# An antibody Fv against Desulfatibacillum L-dopachrome isomerase

The surface covered by this antibody Fv spanned a helix, the loop after it, and residues near both ends of the target, L-dopachrome isomerase from Desulfatibacillum. All structures and changes in binding were predicted by a computational model, and none was measured.

Target sequence: MPLIKIETNQAISEPARQGVMEKASAFVANLFGKTEQYVMVTLEPGKDMMFGATTGPTAQVTIKKIGLDAEKCSEYAKAVCDFLQQELDVPPDRVFAAFEDVNPKQLGWNGKTFG

Starting design: VH: DVQLQESGPSLVKPSQTLSLTCSVTGDPESIDLLSWIRKFPGNRLEYMGFVDLMGDTFYNPSLKSRISITRDTSKNQYYLDLNSVTTEDTATYYCANDALNYWGQGTLVTVSA VL: DIVLTQSPATLSVTPGNSVSLSCRASQSISFYVHWYQQKSHESPRLLIKYASIKHSGIPSRFSGSGSGTDFTLSINSVETEDFGMYFCQQEQGGLATFGGGTKLEIK

Predicted structure:
């Protein structure tokens, strides 16, 4: 049940956005050892963004997951940075990655919750 | 890490129902989907289907009229029922997690008169 | 259904030599291919995910490549522990399917 949202000032051409979303879905599924069955990707390119008082390439990634292990978030953050550098040419020192553990009673799908 | 173990009879007669259990230990909450896969004599693998954490199922169309995959969350167990078996259902049966990166040891089931 | 065709069916190799195993899909499956090793009397072991991503703990001599319809598993400097069956698997389009396998055996 990972949800990943990628916000970036990097431009992604309309034809290329599908491929980036597919790779993000596979990336987060693999990161957590899950199938893509309940993976959601939100991709927001071309945003007005500033980091460190500059407008160079930057991104914010939010990952929500049921049963997210806070002790592994350093490992996850490194993987996110590697993915964004490879796919969006965003340097790791201009990435925020935020991780949220989601209570299954508070995540809904198909008119019911996971808890 | 998660551990998976198949159990059930090793011999089933034609026309009966083959029933197997997959027991999950170690990290059972990590399972969002539990899959069943079988390997025939001659090393052909066939994906049979899954049950997810909501109880929803997906079945290989070739088996859809005969297969049932269920779960008991209180026991961390998953069940495979295959009805009306023939000798062609002789195989080693495996359960596996979501990404098919953890597999049980497999259990050989022979269908023979 | 998406059919995966693996070739060759059997590959004989002397330890220390390198090999390439082929998996061809009946239609494009992008990068949605995984590779497994299965030795006699063992369960399948995941080697490669998504065509080229090595699974944790897999030796550096294994690598995967390809996209679309043609995929390759490469083993550099085959070791005696590598002999066994190798399967590719796809999961695009809802139904997972496996290739027929390649048997890697000692020459």
């Amino acid at each position: 049940m990972p949800l990943i949202k990628i916000e970036t000032n990097q431009a992604i051409s309309e034809p290329a956005r599908q491929g980036v979303m597919e790779k993000a879905s596979a990336f987060v599924a693999n990161l957590f050892g899950k199938t893509e069955q309940y993976v959601m990707v939100t991709l927001e390119p071309g945003k007005d963004m500033m980091f460190g008082a500059t407008t160079g390439p930057t991104a914010q990634v939010t990952i929500k997951k049921i049963g997210l292990d806070a002790e592994k978030c350093s490992e996850y953050a490194k993987a996110v940075c590697d993915f964004l550098q490879q796919e969006l040419d965003v340097p790791p020192d201009r990435v925020f990655a935020a991780f949220e553990d989601v209570n299954p009673k508070q995540l809904g799908w198909n008119g019911k919750t996971f808890g | 890490d998660v551990q998976l173990q198949e159990s059930g009879p090793s011999l089933v007669k034609p026309s009966q129902t083959l029933s197997l259990t997959c027991s999950v230990t170690g990290d059972p909450e990590s399972i969002d989907l539990l899959s069943w896969i079988r390997k025939f004599p001659g090393n052909r693998l066939e994906y049979m289907g899954f049950v997810d954490l909501m109880g929803d199922t997906f079945y290989n169309p070739s088996l859809k009229s005969r297969i049932s995959i269920t779960r008991d969350t209180s026991k961390n167990q998953y069940y495979l029922d295959l009805n009306s078996v023939t000798t062609e259902d002789t195989a080693t049966y495996y359960c596996a997690n979501d990404a098919l990166n953890y597999w049980g040891q497999g259990t050989l089931v022979t269908v023979s008169a | 259904d998406i059919v995966l065709t693996q070739s060759p069916a059997t590959l004989s190799v002397t330890p220390g030599n390198s090999v390439s195993l082929s998996c061809r899909a009946s239609q494009s499956i992008s990068f949605y291919v995984h590779w497994y090793q299965q030795k006699s009397h063992e369960s399948p072991r995941l080697l490669i995910k998504y065509a080229s991503i090595k699974h944790s703990g897999i030796p550096s001599r294994f690598s995967g490549s390809g996209s679309g319809t043609d995929f390759t598993l490469s083993i550099n400097s085959v070791e005696t522990e590598d002999f066994g069956m190798y399967f590719c698997q796809q999961e695009q389009g809802g139904l997972a399917t496996f290739g027929g396998g390649t048997k890697l055996e000692i020459k």

Binder residues carry H: (heavy chain) or L: (light chain) and are numbered sequentially along each chain; unprefixed residues belong to the target.

At the start, the light chain lay along the helix at Glu22, Lys23, Ala26 and Asn30. The heavy chain met Gly33, Lys34 and Tyr38 in the loop, along with Met1, Trp109, Lys112 and Phe114. Each variant was built on, and compared with, the working design, the best one so far.

## The helix and the Trp109 patch

The first variant, H:M54Q + H:A99D + L:F31W + L:Y50F, ranked lower. H:Met54 had rested against Trp109, Lys112 and Phe114, H:Ala99 against Gly33 and Lys34, and both light-chain rings against the helix. The model could not place the variant reliably, so its new contacts were unknown.

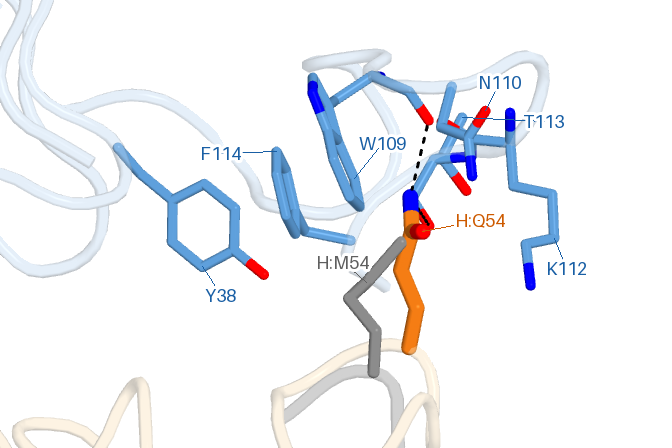
H:M54Q near Trp109, Lys112 and Phe114, with the old side chain gray, the new one orange and target residues blue. In every panel, a dashed line is a polar contact in that particular model; the text counts only contacts that most of the models share.

L:S30K alone was expected to enhance affinity. In CDR-L1, serine had only grazed Glu22, whereas the longer, positive lysine lay against it and formed a salt bridge. That charge pairing probably explained the gain, and the edit entered the working design.

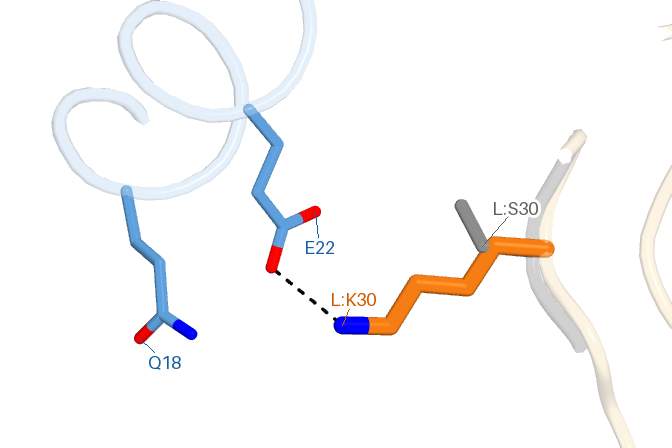
L:S30K beside Gln18 and Glu22.

Computed binding went down with H:M54W + H:N97L + L:F31G + L:I53L. H:Trp54 reached Tyr38 but left Phe114, H:Leu97 lost a faint contact with Gly33, and L:Leu53 settled against Asn30. Glycine at L:31 gave up the ring's contacts with Glu22, Lys23 and Ala26, and the L:Lys30 salt bridge also vanished. A looser hold on the helix may have outweighed the contacts gained, including new ones to Ile66.

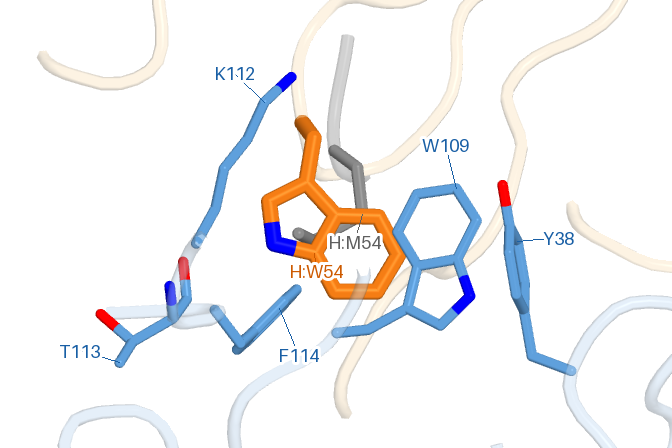
H:M54W among Tyr38, Trp109, Lys112 and Phe114.

H:D32S + H:L53P + H:M54L + H:D98E ranked far lower and gave no dependable structure. H:Asp32 and H:Asp98 had both formed salt bridges with Lys34, while H:Leu53 and H:Met54 had covered Met1 and the Trp109 patch. Removing one acid and lengthening the other may have upset the pairing with Lys34, though no edit was tested alone.

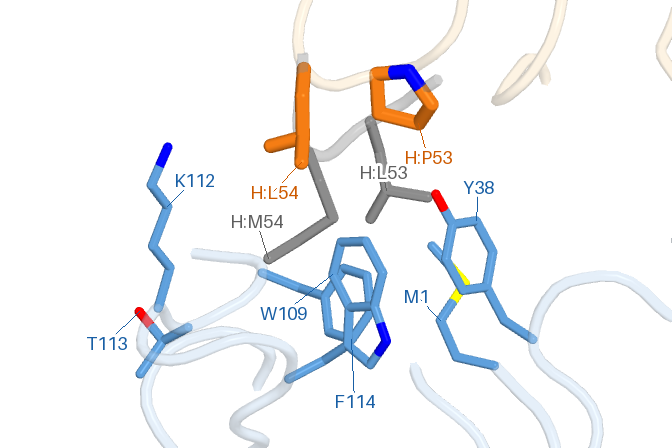
H:M54L and H:L53P near Met1, Trp109 and Phe114.

The model judged H:F50I + H:L53G + L:K30H + L:F31H much less likely to bind, and its placement was uncertain. The edits replaced side chains that had met Gln37, Met1, Phe114 and the helix. Histidine, shorter than lysine and mostly neutral, was probably a poor partner for Glu22.

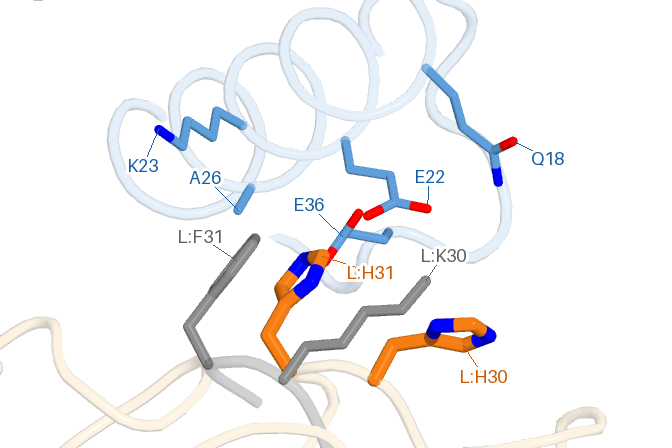
L:F31H and L:K30H beside Glu22, Lys23 and Ala26.

## Glu36 and its surroundings

H:S30G + H:F50I + L:Y32W was expected to reduce affinity sharply. H:Ser30 had made a backbone hydrogen bond to Lys34, H:Phe50 had brushed Gln37, and L:Tyr32 now only skimmed Glu22 and Glu36. With no reliable complex to inspect, these modest contacts did not explain so large a drop.

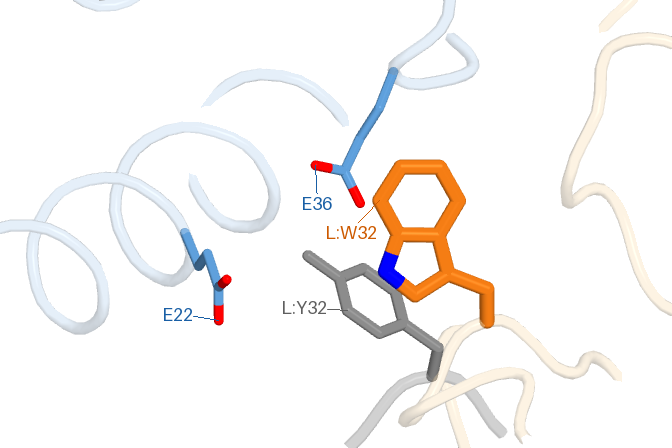
L:Y32W near Glu22 and Glu36.

Computed binding also fell steeply for H:D32K + H:L33V + L:Y50H, which the model could not position with confidence. H:Leu33 had touched Thr35, and L:Tyr50 had covered Ala26 and Asn30. Lysine at H:32 put a positive charge where an acid had paired with Lys34, making repulsion a plausible contributor.

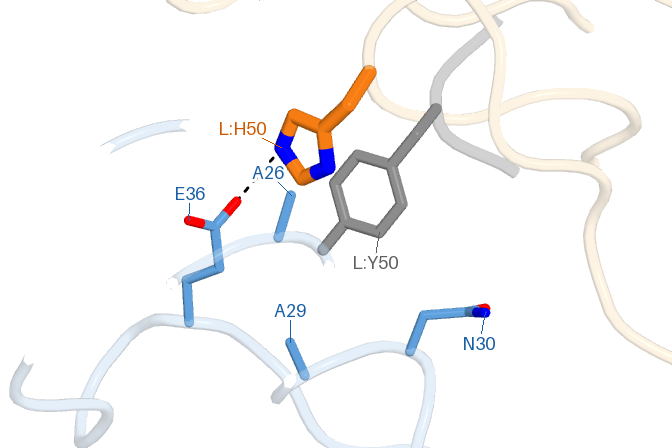
L:Y50H near Ala26, Asn30 and Glu36.

H:F50L + H:D52N + H:D56T + L:K49R ranked lower. The edits neutralized H:Asp52, which had hydrogen-bonded to Tyr38, and H:Asp56, which had paired with Lys112. H:Phe50 and the framework residue L:Lys49 had only grazed Gln37 and Asn30, respectively. The new arrangement was too uncertain to reveal a cause.

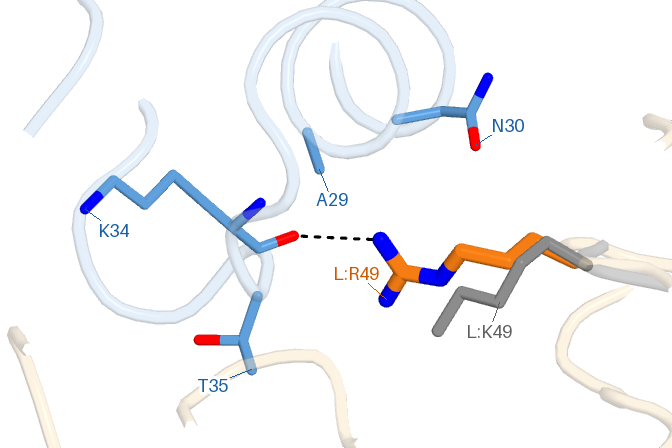
L:K49R near Ala29, Asn30 and Lys34.

H:I31Y + H:D56N + L:Y32R was expected to enhance affinity greatly. Where tyrosine had skimmed the two glutamates, L:Arg32 formed salt bridges with Glu22 and Glu36 and a hydrogen bond to the Glu22 backbone. H:Tyr31 brushed Lys34, where isoleucine had made no lasting contact, and H:Asn56 traded the Lys112 salt bridge for light contact with Tyr38 and Trp109.

Arginine's broad, positive tip suited this acidic spot and offered the likeliest explanation, although it was not tested alone. All three edits joined the working design.

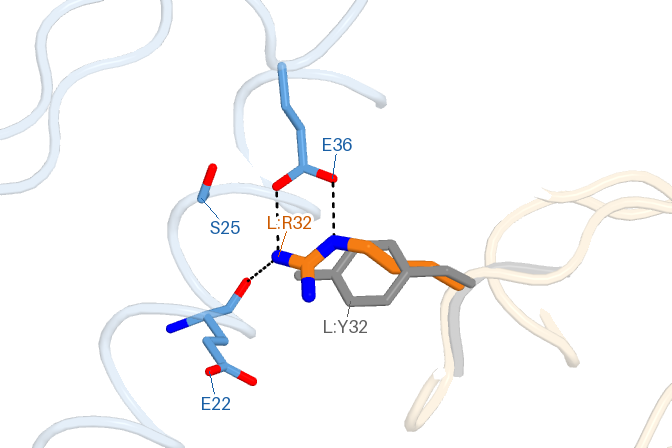
L:Y32R with Glu22, Ser25 and Glu36.

## Around Lys34

By the model, H:F50I + H:N56D + H:D98H + L:K49T was less likely to bind. H:His98 left Lys34 to hydrogen-bond with Thr35 and Gln37, while H:Ile50 lost the ring's contact with Gln37. H:Asp56 merely brushed Asn110 and Lys112, and L:Thr49 stayed marginal at Asn30. H:Asp32 also loosened its hold on Met1 and Lys34, so the new hydrogen bonds apparently did not repay the losses.

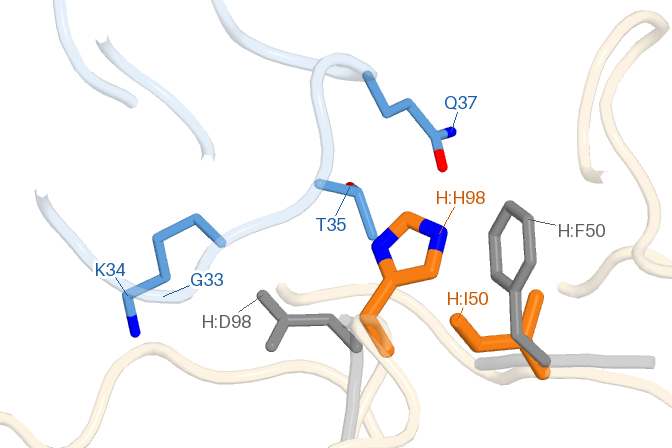
H:D98H and H:F50I near Lys34, Thr35 and Gln37.

H:Y31M left computed binding essentially unchanged and was not kept. Methionine, like tyrosine, only grazed Lys34, suggesting that this CDR-H1 position did not need a ring in this design.

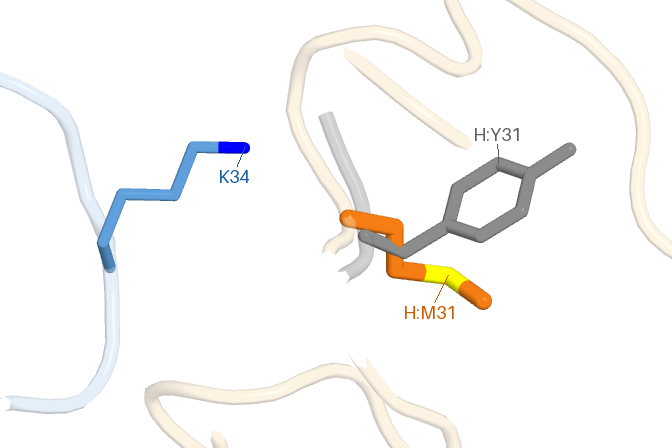
H:Y31M beside Lys34.

H:Y31F likewise ranked about level, and tyrosine stayed. The light contact with Lys34 persisted without the hydroxyl. L:Arg32 lost its salt bridge to Glu22 at no evident cost, so that link alone seemed dispensable.

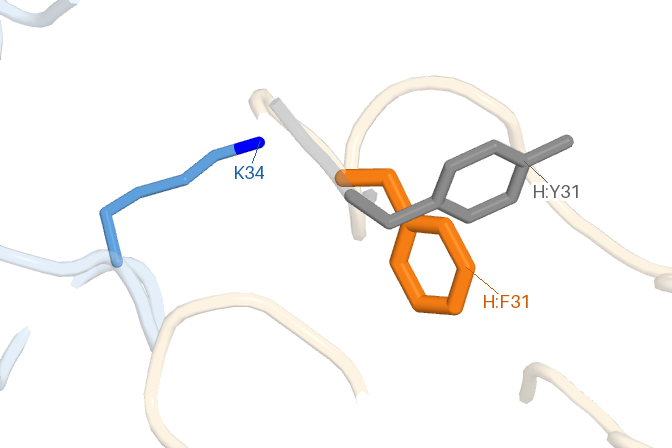
H:Y31F beside Lys34.

A large fall in computed binding followed H:D32E + L:F31I + L:Y50L. H:Glu32 kept the contacts with Met1 but lost the Lys34 salt bridge, despite having the same charge. L:Ile31 no longer held the helix, and L:Leu50 still covered Ala26 and Asn30 but lacked tyrosine's hydrogen bond to Glu36. The bridge from L:Arg32 to Glu22 also went. Similar chemistry apparently could not stand in for the right length and shape.

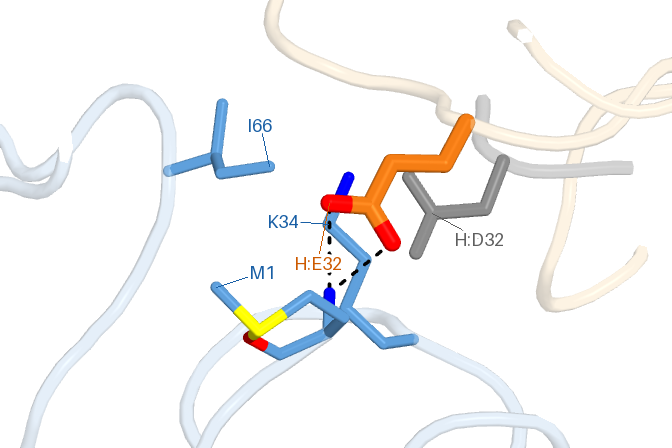
H:D32E near Met1, Lys34 and Ile66.

## The helix face, Met1 and Gly33

L:F31K + L:R32H + L:K49N ranked far lower and yielded no trustworthy complex. Beyond changing the slight Asn30 contact at L:49, it removed the ring lying on the helix and the arginine spanning Glu22 and Glu36. Lysine at L:31 probably could not replace either, and might have been repelled by Lys23.

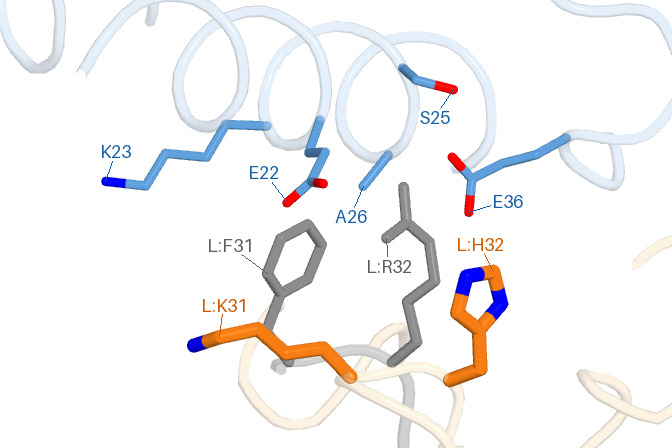
L:R32H and L:F31K near Glu22, Lys23 and Glu36.

Computed binding went up with H:L53P + H:M54L + H:A99S + L:E91S. H:Pro53 sat against Met1, which leucine had by then only brushed, and H:Leu54 kept Trp109 and Phe114 while leaving Lys112. In CDR-H3, H:Ser99 retained alanine's contact with Lys34 and added a hydrogen bond to the Gly33 backbone. L:Ser91 made no steady contact but removed a negative charge near Glu36, probably easing repulsion.

H:Tyr31 now nestled against Met1, Ile66 and Pro104, while H:Asp32 released Met1. All four edits were carried forward, with the credit undivided. H:L53P and H:M54L had also appeared in the fourth variant, so its fall probably reflected the accompanying acid edits or the different background.

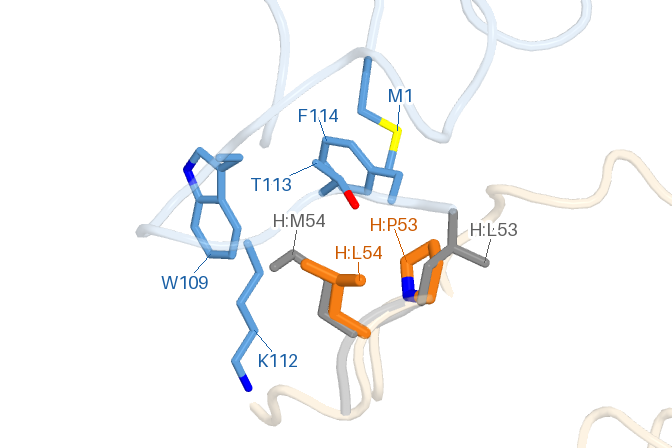
H:M54L and H:L53P with Met1, Trp109 and Phe114.

H:Y31V + H:S99R + L:R32H was expected to reduce affinity substantially, and no reliable placement emerged. The edits shrank the side chain covering Met1, Ile66, Pro104 and Phe114, replaced the serine bonded to Gly33, and removed the arginine paired with both glutamates. A bulky positive residue at H:99 may also have clashed with Lys34.

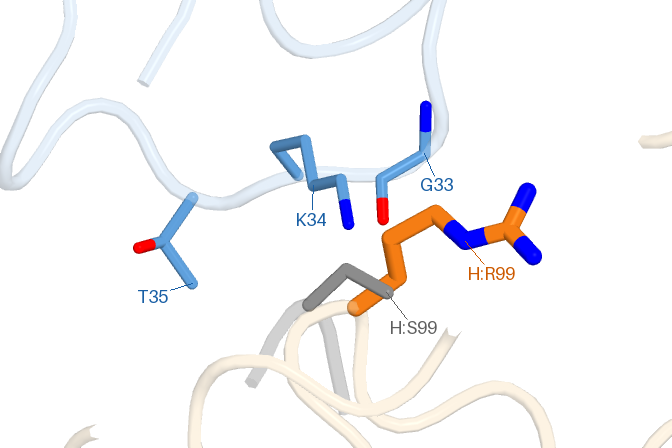
H:S99R near Gly33, Lys34 and Thr35.

## What the target wants from a binder

The best design overall combined H:I31Y + H:L53P + H:M54L + H:D56N + H:A99S + L:S30K + L:Y32R + L:E91S. It ranked far higher than the start, and its interface was predicted with confidence.

Final design: VH: DVQLQESGPSLVKPSQTLSLTCSVTGDPESYDLLSWIRKFPGNRLEYMGFVDPLGNTFYNPSLKSRISITRDTSKNQYYLDLNSVTTEDTATYYCANDSLNYWGQGTLVTVSA VL: DIVLTQSPATLSVTPGNSVSLSCRASQSIKFRVHWYQQKSHESPRLLIKYASIKHSGIPSRFSGSGSGTDFTLSINSVETEDFGMYFCQQSQGGLATFGGGTKLEIK

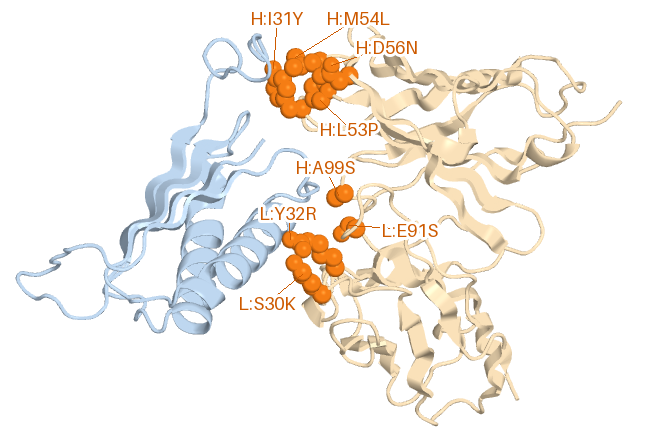
The whole final complex, with the target pale blue, the binder pale orange and side chains that differ from the start shown as orange spheres.

The predictions favored positive side chains facing Glu22 and Glu36: lysine at L:30, the only gain traced to a single edit, and arginine at L:32, with a neutral residue at L:91. Along the helix they favored phenylalanine at L:31 and tyrosine at L:50, whose hydroxyl could reach Glu36.

Around Lys34, the model preferred aspartates at H:32 and H:98, with a small hydrogen-bond donor at H:99 for the Gly33 backbone. H:Phe50 and H:Asp52 served Gln37 and Tyr38. The largely nonpolar patch of Met1, Ile66, Pro104, Trp109 and Phe114 was covered by H:Tyr31, H:Pro53 and H:Leu54, although H:31 had accepted other large hydrophobic residues before it reached that patch.

The predictions argued against placing positive charge beside Lys34, altering H:Asp32, swapping the light chain's basic residues for histidine, or replacing L:Phe31, L:Tyr50 or H:Phe50. Those warnings came from combined edits, so they were less certain for any one position.